# Grease and Charge on a Helical Face: Swaps from Glutamate 31 to Leucine 18

How does a small protein hold a surface that is greasy in one place and charged in the next? The site on this target is built mostly from helices. Leucines, isoleucines and a methionine offer nonpolar ground, while acids and a few bases sit among them. A nonpolar side chain wastes a charged neighbor, and a charged one pays to leave water.

The target is a cyclic nucleotide-binding domain-containing protein from Hyphomicrobium sp. The binder is a minibinder of 71 residues. Every structure and outcome here is computed, with effects judged from the modelled interface and none tested by experiment.

Target sequence: MAIDALVKPFLLLPLFQGLKPLQLTEIVRRADRIIYRPGDVIIEEDQPGEAAIIIVSGEAVRLQNDEPGNAAQPIAEGSMIGELAMLVETVHASTIVARTTVKALRLTRSEMHEAMADDPRLADHLTQKITARLHRLAQELRSVDQALADIAGIEAIVQAQVPPAFTASPLH

Starting binder sequence: QDDDDDEESEAERRYKRLKDEFLAYFDFILEIASFDDPKDKKFIEVILEVLPVLIYFKEYDKAEEVLRRFQ

Computed backbone of the complex, before any changes:
């Protein structure tokens, strides 16, 4: 598959938006081409992550751990799996399995680190994008933290309203 | 009551996922610093913006690691 055709999936990835065409071409050139058959494990929960996987064609599913039944989450073409694993040492949070034949690009952490070392502007771009994500995550974390505090406050109010007769057998 | 209990459990799982994701992206920033001058102004500005967040969420071990690496 020609490099030009492989660049299109990267253009839609938020992490790479705003990169110049030569920078994107270099990233694509460093990627490995991989084909997964239906049923192949693309990433496995709790295993070390070494790469991101970009789905060029086909469909995968994220298995829902601790959920009974068939609540698998579909993962479409153009999705990036394991973005963190191409950036930092980490473990996979879930298992993802190919549902159909999947043609994918694999970007290893070592190749990304070499690309950043070779091109300081790429490193600056990724730093900017990741910093923006940190700010968004901080806001989301504060929102969830407040929701947890509100729930705890409601539970404390309810507990304070329970009459003493319900808490123990005082006649013993 | 069931809705409240379910909402709390889901919020706790979401909180853990968000915090794990935040810390992982922050590890990326630390990896970049190990390739560049750790006193680069752009990097110091990012650290100063993120460090209060680590303290807010009681990630004291991570905050200590940051301070140790960039003194």
């Amino acid at each position: 598959m020609a490099i030009d055709a492989l660049v299109k999936p990267f253009l839609l990835l938020p992490l790479f938006q705003g990169l110049k065409p030569l920078q994107l071409t270099e990233i694509v050139r460093r990627a490995d081409r991989i084909i997964y058959r239906p049923g192949d494990v693309i990433i496995e929960e709790d295993q070390p992550g070494e790469a991101a996987i970009i789905i060029v064609s086909g469909e995968a599913v994220r298995l829902q751990n601790d959920e009974p039944g068939n609540a698998a989450q579909p993962i479409a073409e153009g999705s990036m799996i394991g973005e963190l694993a191409m950036l930092v040492e980490t473990v996979h949070a879930s298992t993802i399995v190919a549902r159909t034949t999947v043609k994918a690009l694999r970007l290893t952490r070592s190749e990304m680190h070499e690309a950043m070392a070779d091109d300081p502007r790429l490193a600056d771009h990724l730093t900017q994008k990741i910093t923006a994500r940190l700010h968004r995550l901080a806001q989301e974390l504060r929102s969830v933290d407040q929701a947890l505090a509100d729930i705890a406050g409601i539970e404390a109010i309810v507990q304070a309203q329970v009459p003493p007769a319900f808490t123990a057998s005082p006649l013993h | 009551q069931d809705d409240d209990d379910d909402e709390e459990s889901e919020a706790e799982r979401r909180y853990k996922r968000l915090k794990d994701e935040f810390l992982a992206y922050f590890d990326f920033i630390l990896e970049i610093a190990s390739f560049d001058d750790p006193k680069d102004k752009k990097f110091i500005e990012v650290i100063l913006e993120v460090l209060p967040v680590l303290i807010y969420f009681k990630e004291y071990d991570k905050a200590e690691e940051v301070l140790r690496r960039f003194q």

The binder's helix 1 lies along the site and makes most of the contacts; helix 2 adds others. Each trial changes the running best, meaning the most favored design so far.

## Trial 1: glutamate 31 to valine

Problem: Glutamate 31, on helix 1, sits loosely near the target's Leu87, Val88 and His113. What happens when its charge gives way to a small nonpolar side chain?

Solution: Predicted affinity increases, and the swap is carried forward. Val31 now rests against the target's His113. Probably a nonpolar side chain suits this largely nonpolar corner better than an acid does.

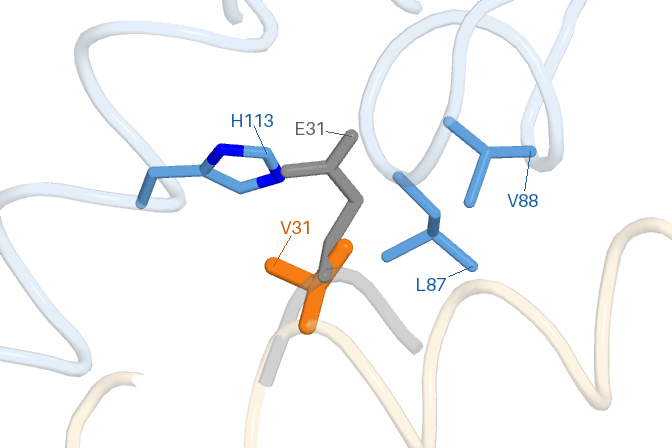
Glutamate 31 to valine, with the old side chain in gray, the new one in orange and the target's Leu87, Val88 and His113 in blue. These views use one predicted model apiece and draw its polar contacts as dashes; a bond that most other predictions lack is treated as absent in the text.

## Trial 2: phenylalanine 57 to leucine

Problem: On helix 2, Phe57 lies against the target's Leu141 and Arg142. Does the site need that aromatic ring?

Solution: The calculation favors leucine, which joins the running best. Leu57 keeps Leu141 but gives up Arg142, so its own contacts don't explain the gain. Elsewhere, the binder's Glu10 no longer sits near the target's Glu67, and easing that like-charge pair may help.

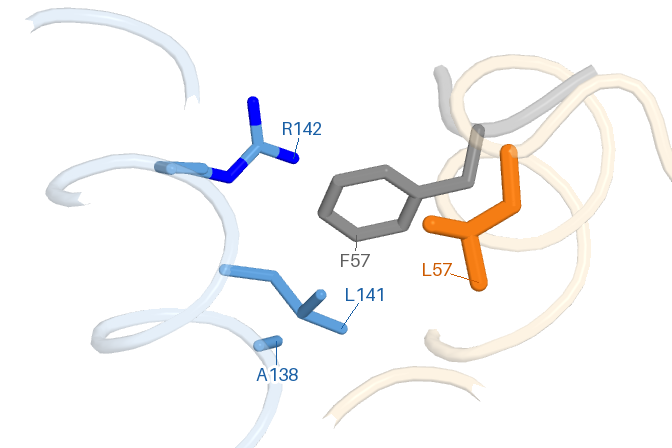
Phenylalanine 57 to leucine, with the target's Ala138, Leu141 and Arg142.

## Trial 3: isoleucine 32 to leucine

Problem: Ile32, on helix 1, packs among the target's Met116, Leu126 and Thr127. Leucine has the same atoms in a different branching. Can that matter?

Solution: It is predicted to be harmful, so isoleucine stays. Leu32 keeps all three neighbors and adds Ala123, yet the binder's Phe26 loses its contact with Leu134. The shape of the side chain may be what counts, though the local contacts alone don't show it.

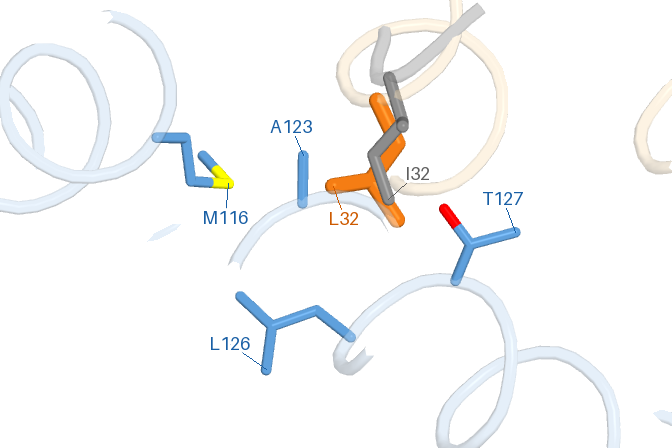
Isoleucine 32 to leucine, with the target's Met116, Ala123, Leu126 and Thr127.

## Trial 4: isoleucine 32 to leucine, phenylalanine 35 to tyrosine

Problem: Return to leucine 32, and add a hydroxyl at position 35. Phe35, near the end of helix 1, packs on the target's His113 and Met116. Could a polar group there rescue the pair?

Solution: The pair is expected to hurt, and the running best is unchanged. Tyr35 hydrogen-bonds to His113 but loses Met116, while Leu32 touches Met116, Ala123 and Thr127. The new bond evidently doesn't make up the deficit; since leucine 32 is unfavorable alone, tyrosine's own share is unclear.

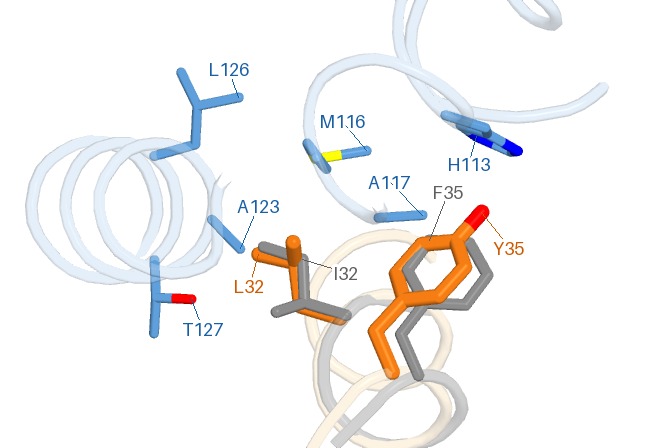
Isoleucine 32 to leucine and phenylalanine 35 to tyrosine, with the target's His113, Met116, Ala117, Ala123, Leu126 and Thr127.

## Trial 5: phenylalanine 22 to leucine, phenylalanine 26 to tyrosine, phenylalanine 28 to methionine

Problem: Three helix 1 rings change together. Phe22 touches the target's Leu134, Leu137 and Leu141; Phe26 touches Leu134; Phe28 spans Leu87, Val88, Met116, Leu126 and Ile130. How much aromatic bulk can go?

Solution: Predicted affinity decreases, and all three rings stay. Leu22 trades Leu141 for Ala138, Tyr26 only grazes Leu134, and Met28 gains Leu84 but loses Met116 and Leu126. The binder's Tyr25 also loses its hydrogen bond to Glu83. Lost nonpolar contact may contribute, but no single swap can be blamed.

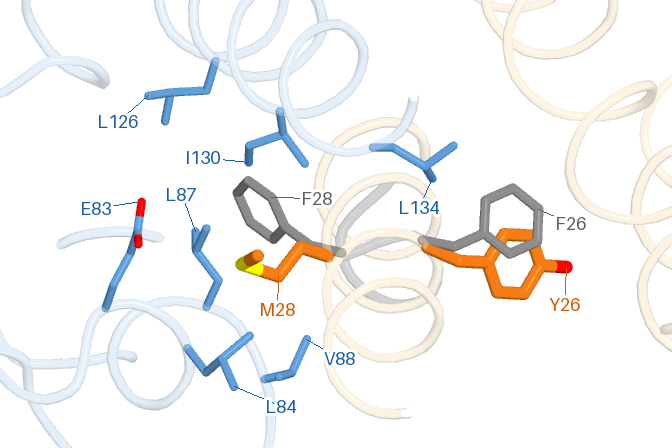
Phenylalanine 28 to methionine and phenylalanine 26 to tyrosine, with the target's Glu83, Leu84, Leu87, Val88, Leu126, Ile130 and Leu134.

## Trial 6: aspartate 36 to tyrosine

Problem: Asp36, in the loop after helix 1, faces an acid of like charge, the target's Asp124. Is removing the repulsion enough?

Solution: Not here: the swap is disfavored by the calculation and is dropped. Tyr36 comes only loosely near Pro120 and Ala123. Perhaps a large side chain without a firm partner brings too little in return.

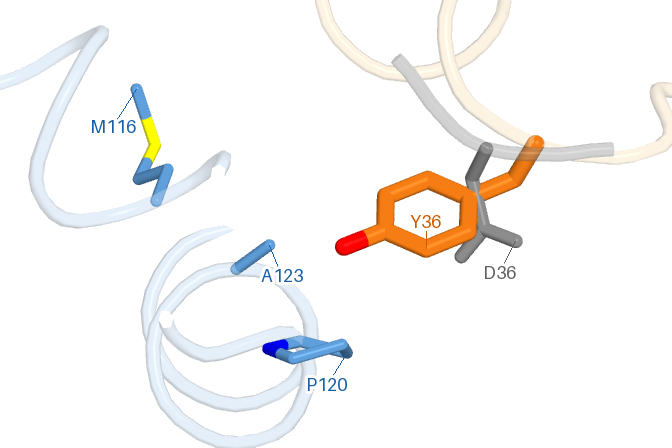
Aspartate 36 to tyrosine, with the target's Met116, Pro120 and Ala123.

## Trial 7: tyrosine 15 to arginine, valine 46 to isoleucine

Problem: Tyr15, on helix 1, packs on the target's Leu141, Val144 and Asp145. Val46, on helix 2, touches Thr131. What if the first becomes a base and the second grows slightly?

Solution: Together they are predicted to be helpful, and both are carried forward. Arg15 keeps Val144 and forms a salt bridge with Asp145; Ile46 sits loosely by Thr127 and Thr131. Opposite charges at position 15 are a likely reason, though the trial doesn't separate the two swaps.

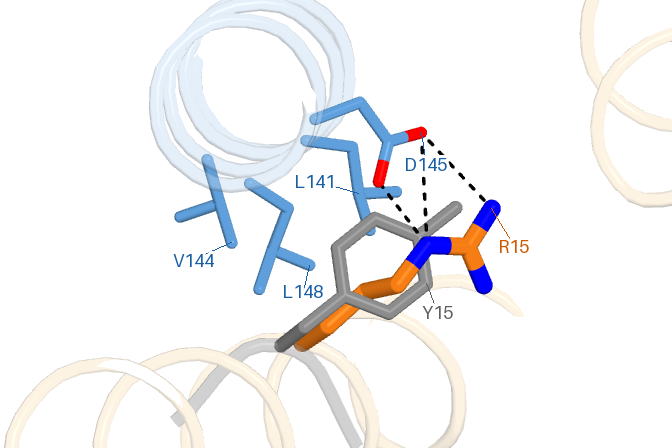
Tyrosine 15 to arginine, with the target's Leu141, Val144, Asp145 and Leu148.

## Trial 8: tyrosine 25 to asparagine, phenylalanine 28 to methionine, aspartate 36 to tyrosine

Problem: Tyr25 hydrogen-bonds to the target's Glu83 and Arg133 and packs on several nonpolar neighbors. Phe28 still covers its broad greasy patch, and Asp36 still faces Asp124. Can methionine 28 and tyrosine 36 work in new company?

Solution: Predicted affinity increases, and all three swaps enter the running best. Asn25 keeps Arg133, Ile130 and Leu134. Met28 packs on Leu84, Leu87, Val88 and Ile130. Tyr36 now hydrogen-bonds to Asp124 and to the backbone of Pro120 and Asp124. Those polar contacts, absent when tyrosine 36 was tried alone, may help, but the credit belongs to the group.

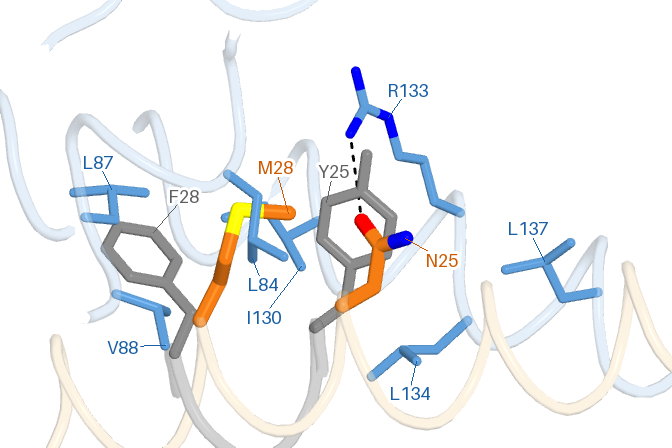
Tyrosine 25 to asparagine and phenylalanine 28 to methionine, with the target's Leu84, Leu87, Val88, Ile130, Arg133, Leu134 and Leu137.

## Trial 9: isoleucine 29 to phenylalanine, phenylalanine 35 to tyrosine

Problem: Ile29, on helix 1, packs on the target's Thr127 and Ile130; Phe35 packs on His113 and Met116. Would a larger ring at 29 and a hydroxyl at 35 hold better?

Solution: The pair is predicted to be harmful and goes no further. Phe29 swaps Ile130 for Leu134. Tyr35 bonds to the backbone of His113 and touches Met116, Ala117 and Ala123, while Tyr36 loses its bond to the backbone of Pro120. The lost contacts may outweigh the new ones.

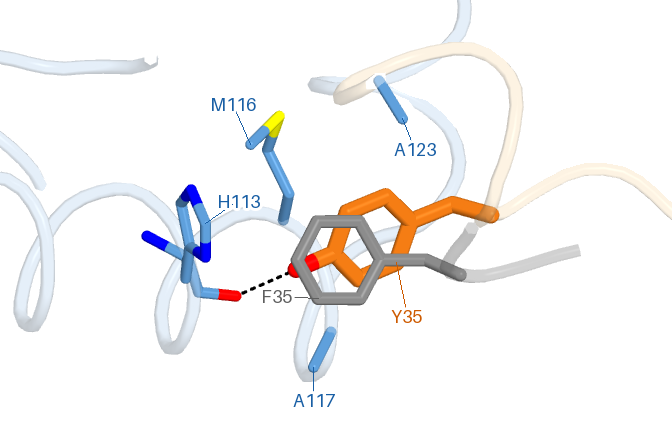
Phenylalanine 35 to tyrosine, with the target's His113, Met116, Ala117 and Ala123.

## Trial 10: isoleucine 29 to phenylalanine

Problem: Now the ring at 29 stands alone, against the same Thr127 and Ile130. Is it acceptable without tyrosine 35?

Solution: It is expected to hurt, so isoleucine remains. Phe29 keeps only Thr127, and the binder's Asn25 and Met28 also lose Ile130. The bulkier ring probably fits this spot less well.

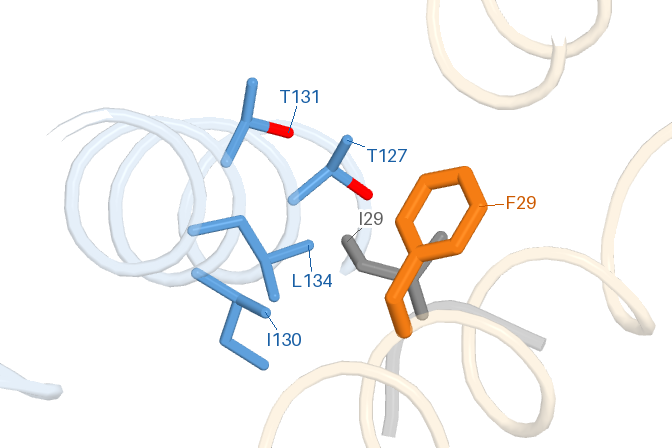
Isoleucine 29 to phenylalanine, with the target's Thr127, Ile130, Thr131 and Leu134.

## Trial 11: aspartate 4 to lysine, valine 31 to leucine, isoleucine 46 to asparagine

Problem: Asp4, early in helix 1, sits near the like-charged Glu155 of the target. Val31 packs on Val88 and His113, and Ile46 hovers near Thr127 and Thr131. Do a base, a longer nonpolar chain and a polar amide improve matters?

Solution: Predicted affinity falls, and none is kept. Yet Lys4 forms a salt bridge with Glu155, Leu31 adds Leu87, and Asn46 stays as loosely placed as before. The contacts don't explain the loss, and the trial can't assign it.

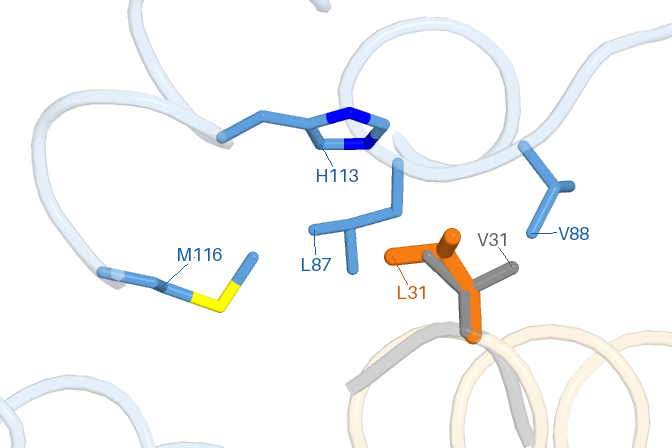
Valine 31 to leucine, with the target's Leu87, Val88, His113 and Met116.

## Trial 12: tyrosine 56 to asparagine

Problem: Tyr56, on helix 2, hydrogen-bonds to the target's Asp145. Will a smaller polar side chain do the same job?

Solution: The calculation disfavors it, and tyrosine stays. Asn56 still bonds to Asp145, so that bond is not the whole story. The missing aromatic bulk may matter.

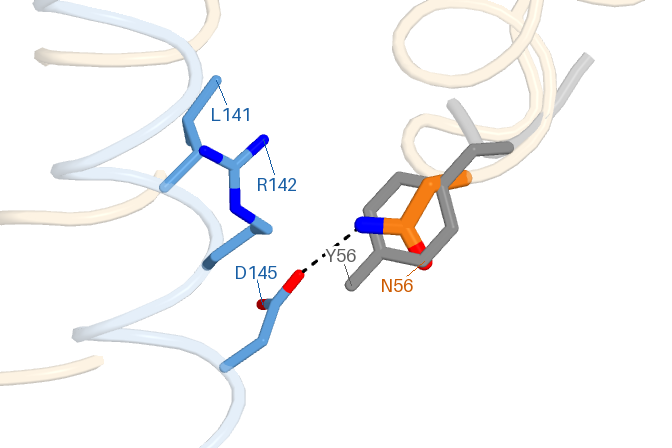
Tyrosine 56 to asparagine, with the target's Leu141, Arg142 and Asp145.

## Trial 13: alanine 24 to glycine, lysine 42 to valine, phenylalanine 43 to leucine

Problem: Ala24, on helix 1, touches the target's Leu84. On helix 2, Lys42 forms a salt bridge with Asp124, and Phe43 packs on Thr127. What does trimming all three cost?

Solution: The set is predicted to be harmless, with affinity about level; without a gain, the running best stands. Gly24 and Val42 keep only loose proximity to Leu84 and Thr127, and Leu43 has no steady partner. Small gains elsewhere, such as Ile29 on Leu134, may offset the losses, but the contacts don't settle it.

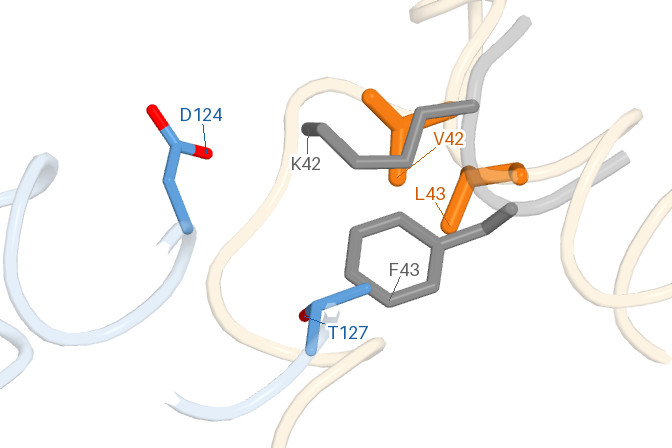
Lysine 42 to valine and phenylalanine 43 to leucine, with the target's Asp124 and Thr127.

## Trial 14: isoleucine 32 to arginine, phenylalanine 35 to isoleucine

Problem: Ile32 packs on the target's Met116, Ala123 and Leu126, and Phe35 on His113 and Met116. With Asp124 nearby, can a base at 32 pay its way while 35 shrinks?

Solution: Predicted affinity drops sharply, and both swaps are rejected. Arg32 does gain a salt bridge with Asp124 and hydrogen bonds to Thr127 and the backbone of Ala123. But Met116 and Leu126 lose their partner, Ile35 only nears His113, and Tyr36 loses its bond to Asp124's side chain. Giving up nonpolar contact probably costs more than the new charge pair returns.

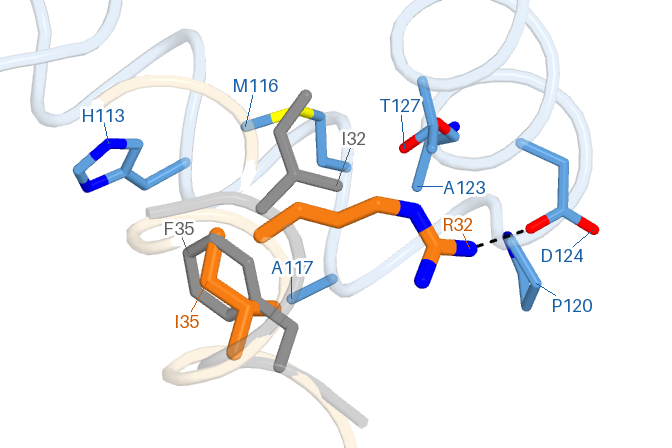
Isoleucine 32 to arginine and phenylalanine 35 to isoleucine, with the target's His113, Met116, Ala117, Pro120, Ala123, Asp124 and Thr127.

## Trial 15: phenylalanine 26 to methionine, phenylalanine 35 to tyrosine, isoleucine 46 to tyrosine

Problem: Phe26 packs on the target's Leu134, Phe35 on His113 and Met116, and Ile46 lies loosely near Thr127 and Thr131. Could a flexible chain and two tyrosines gather more contact?

Solution: They do gather more, yet the trio is expected to hurt and is set aside. Met26 keeps Leu134, Tyr35 bonds to His113 and adds Ala117, and Tyr46 packs on Thr127, Gln128 and Thr131. Val31 loses His113, but the contacts give no clear reason for the result.

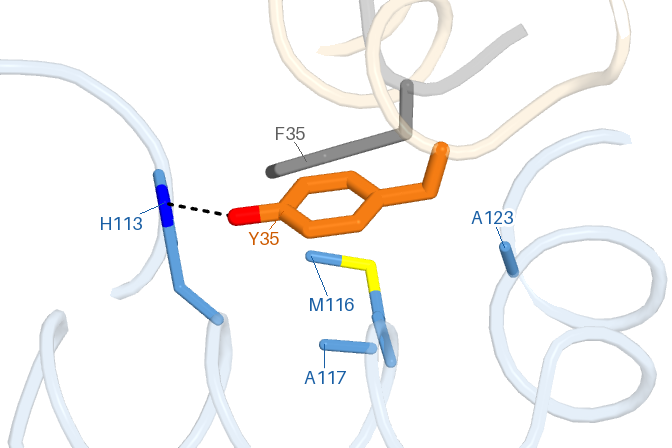
Phenylalanine 35 to tyrosine, with the target's His113, Met116, Ala117 and Ala123.

## Trial 16: lysine 41 to glutamate

Problem: Lys41, on helix 2, has no steady contact with the target. Does reversing its charge register at all?

Solution: Predicted affinity hardly moves, and lysine stays. Glu41 touches nothing on the target either, which fits a position outside the interface.

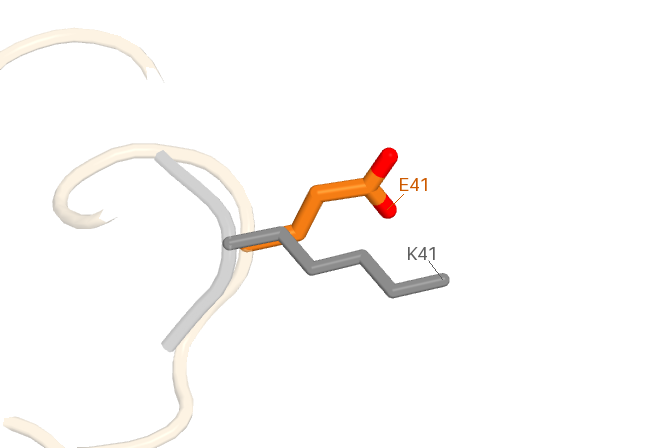
Lysine 41 to glutamate, with no target residue close enough to be drawn.

## Trial 17: leucine 18 to arginine

Problem: Leu18, on helix 1, packs on the target's Glu140 and Leu141. Would a base make better use of that acid?

Solution: The swap is predicted to be harmless but no better, so leucine is retained. Arg18 keeps both contacts and forms a salt bridge with Glu140, while the binder's Arg14 loses its own bridge to the same acid. One charge pair seems to replace another.

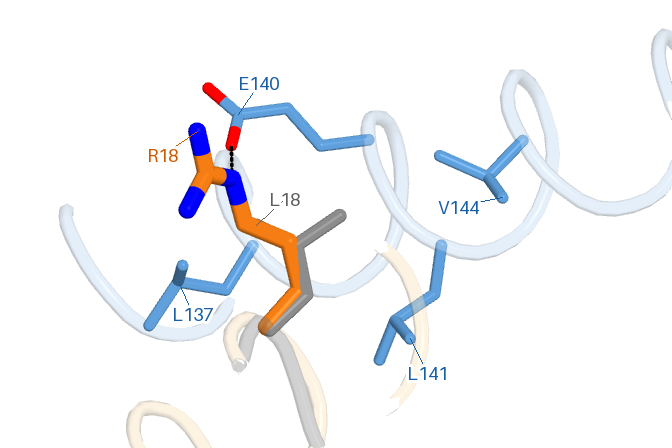
Leucine 18 to arginine, with the target's Leu137, Glu140, Leu141 and Val144.

## The overall best

The best design is the one standing after trial 8. It combines valine 31, leucine 57, arginine 15, isoleucine 46, asparagine 25, methionine 28 and tyrosine 36, and its predicted improvement over the start is large.

Final binder sequence: QDDDDDEESEAERRRKRLKDEFLANFDMILVIASFYDPKDKKFIEIILEVLPVLIYLKEYDKAEEVLRRFQ

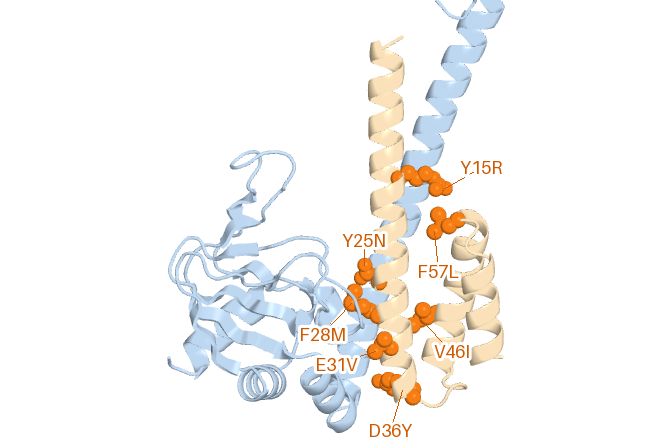
The whole final complex, with the target in pale blue, the binder in pale orange and the side chains that differ from the start as orange spheres.

## What this target wants from a binder

The predictions favor a nonpolar core along helix 1. Position 31 prefers valine to glutamate beside Val88 and His113. Position 29 favors isoleucine over phenylalanine, and position 32 favors isoleucine over leucine; arginine at 32 appears only in a sharply unfavorable pair. Phenylalanine is the safer choice at 35: tyrosine and isoleucine there occur only in losing combinations, so their separate effects remain uncertain.

Around that core, polar side chains should match their neighbors. Arginine 15 can pair with Asp145, and asparagine 25 with Arg133, though both arrived in groups. Tyrosine 36 depends on its setting: harmful alone in an earlier design, it belongs to a helpful trio later. On helix 2, tyrosine 56 is favored over asparagine, and leucine 57 over phenylalanine.

What should a designer avoid? Chiefly, buying a salt bridge with lost nonpolar contact, forcing a bulky ring into position 29, or counting contacts as if each new one were a gain. Position 41 seems free to vary, and position 18 accepts leucine or arginine about equally.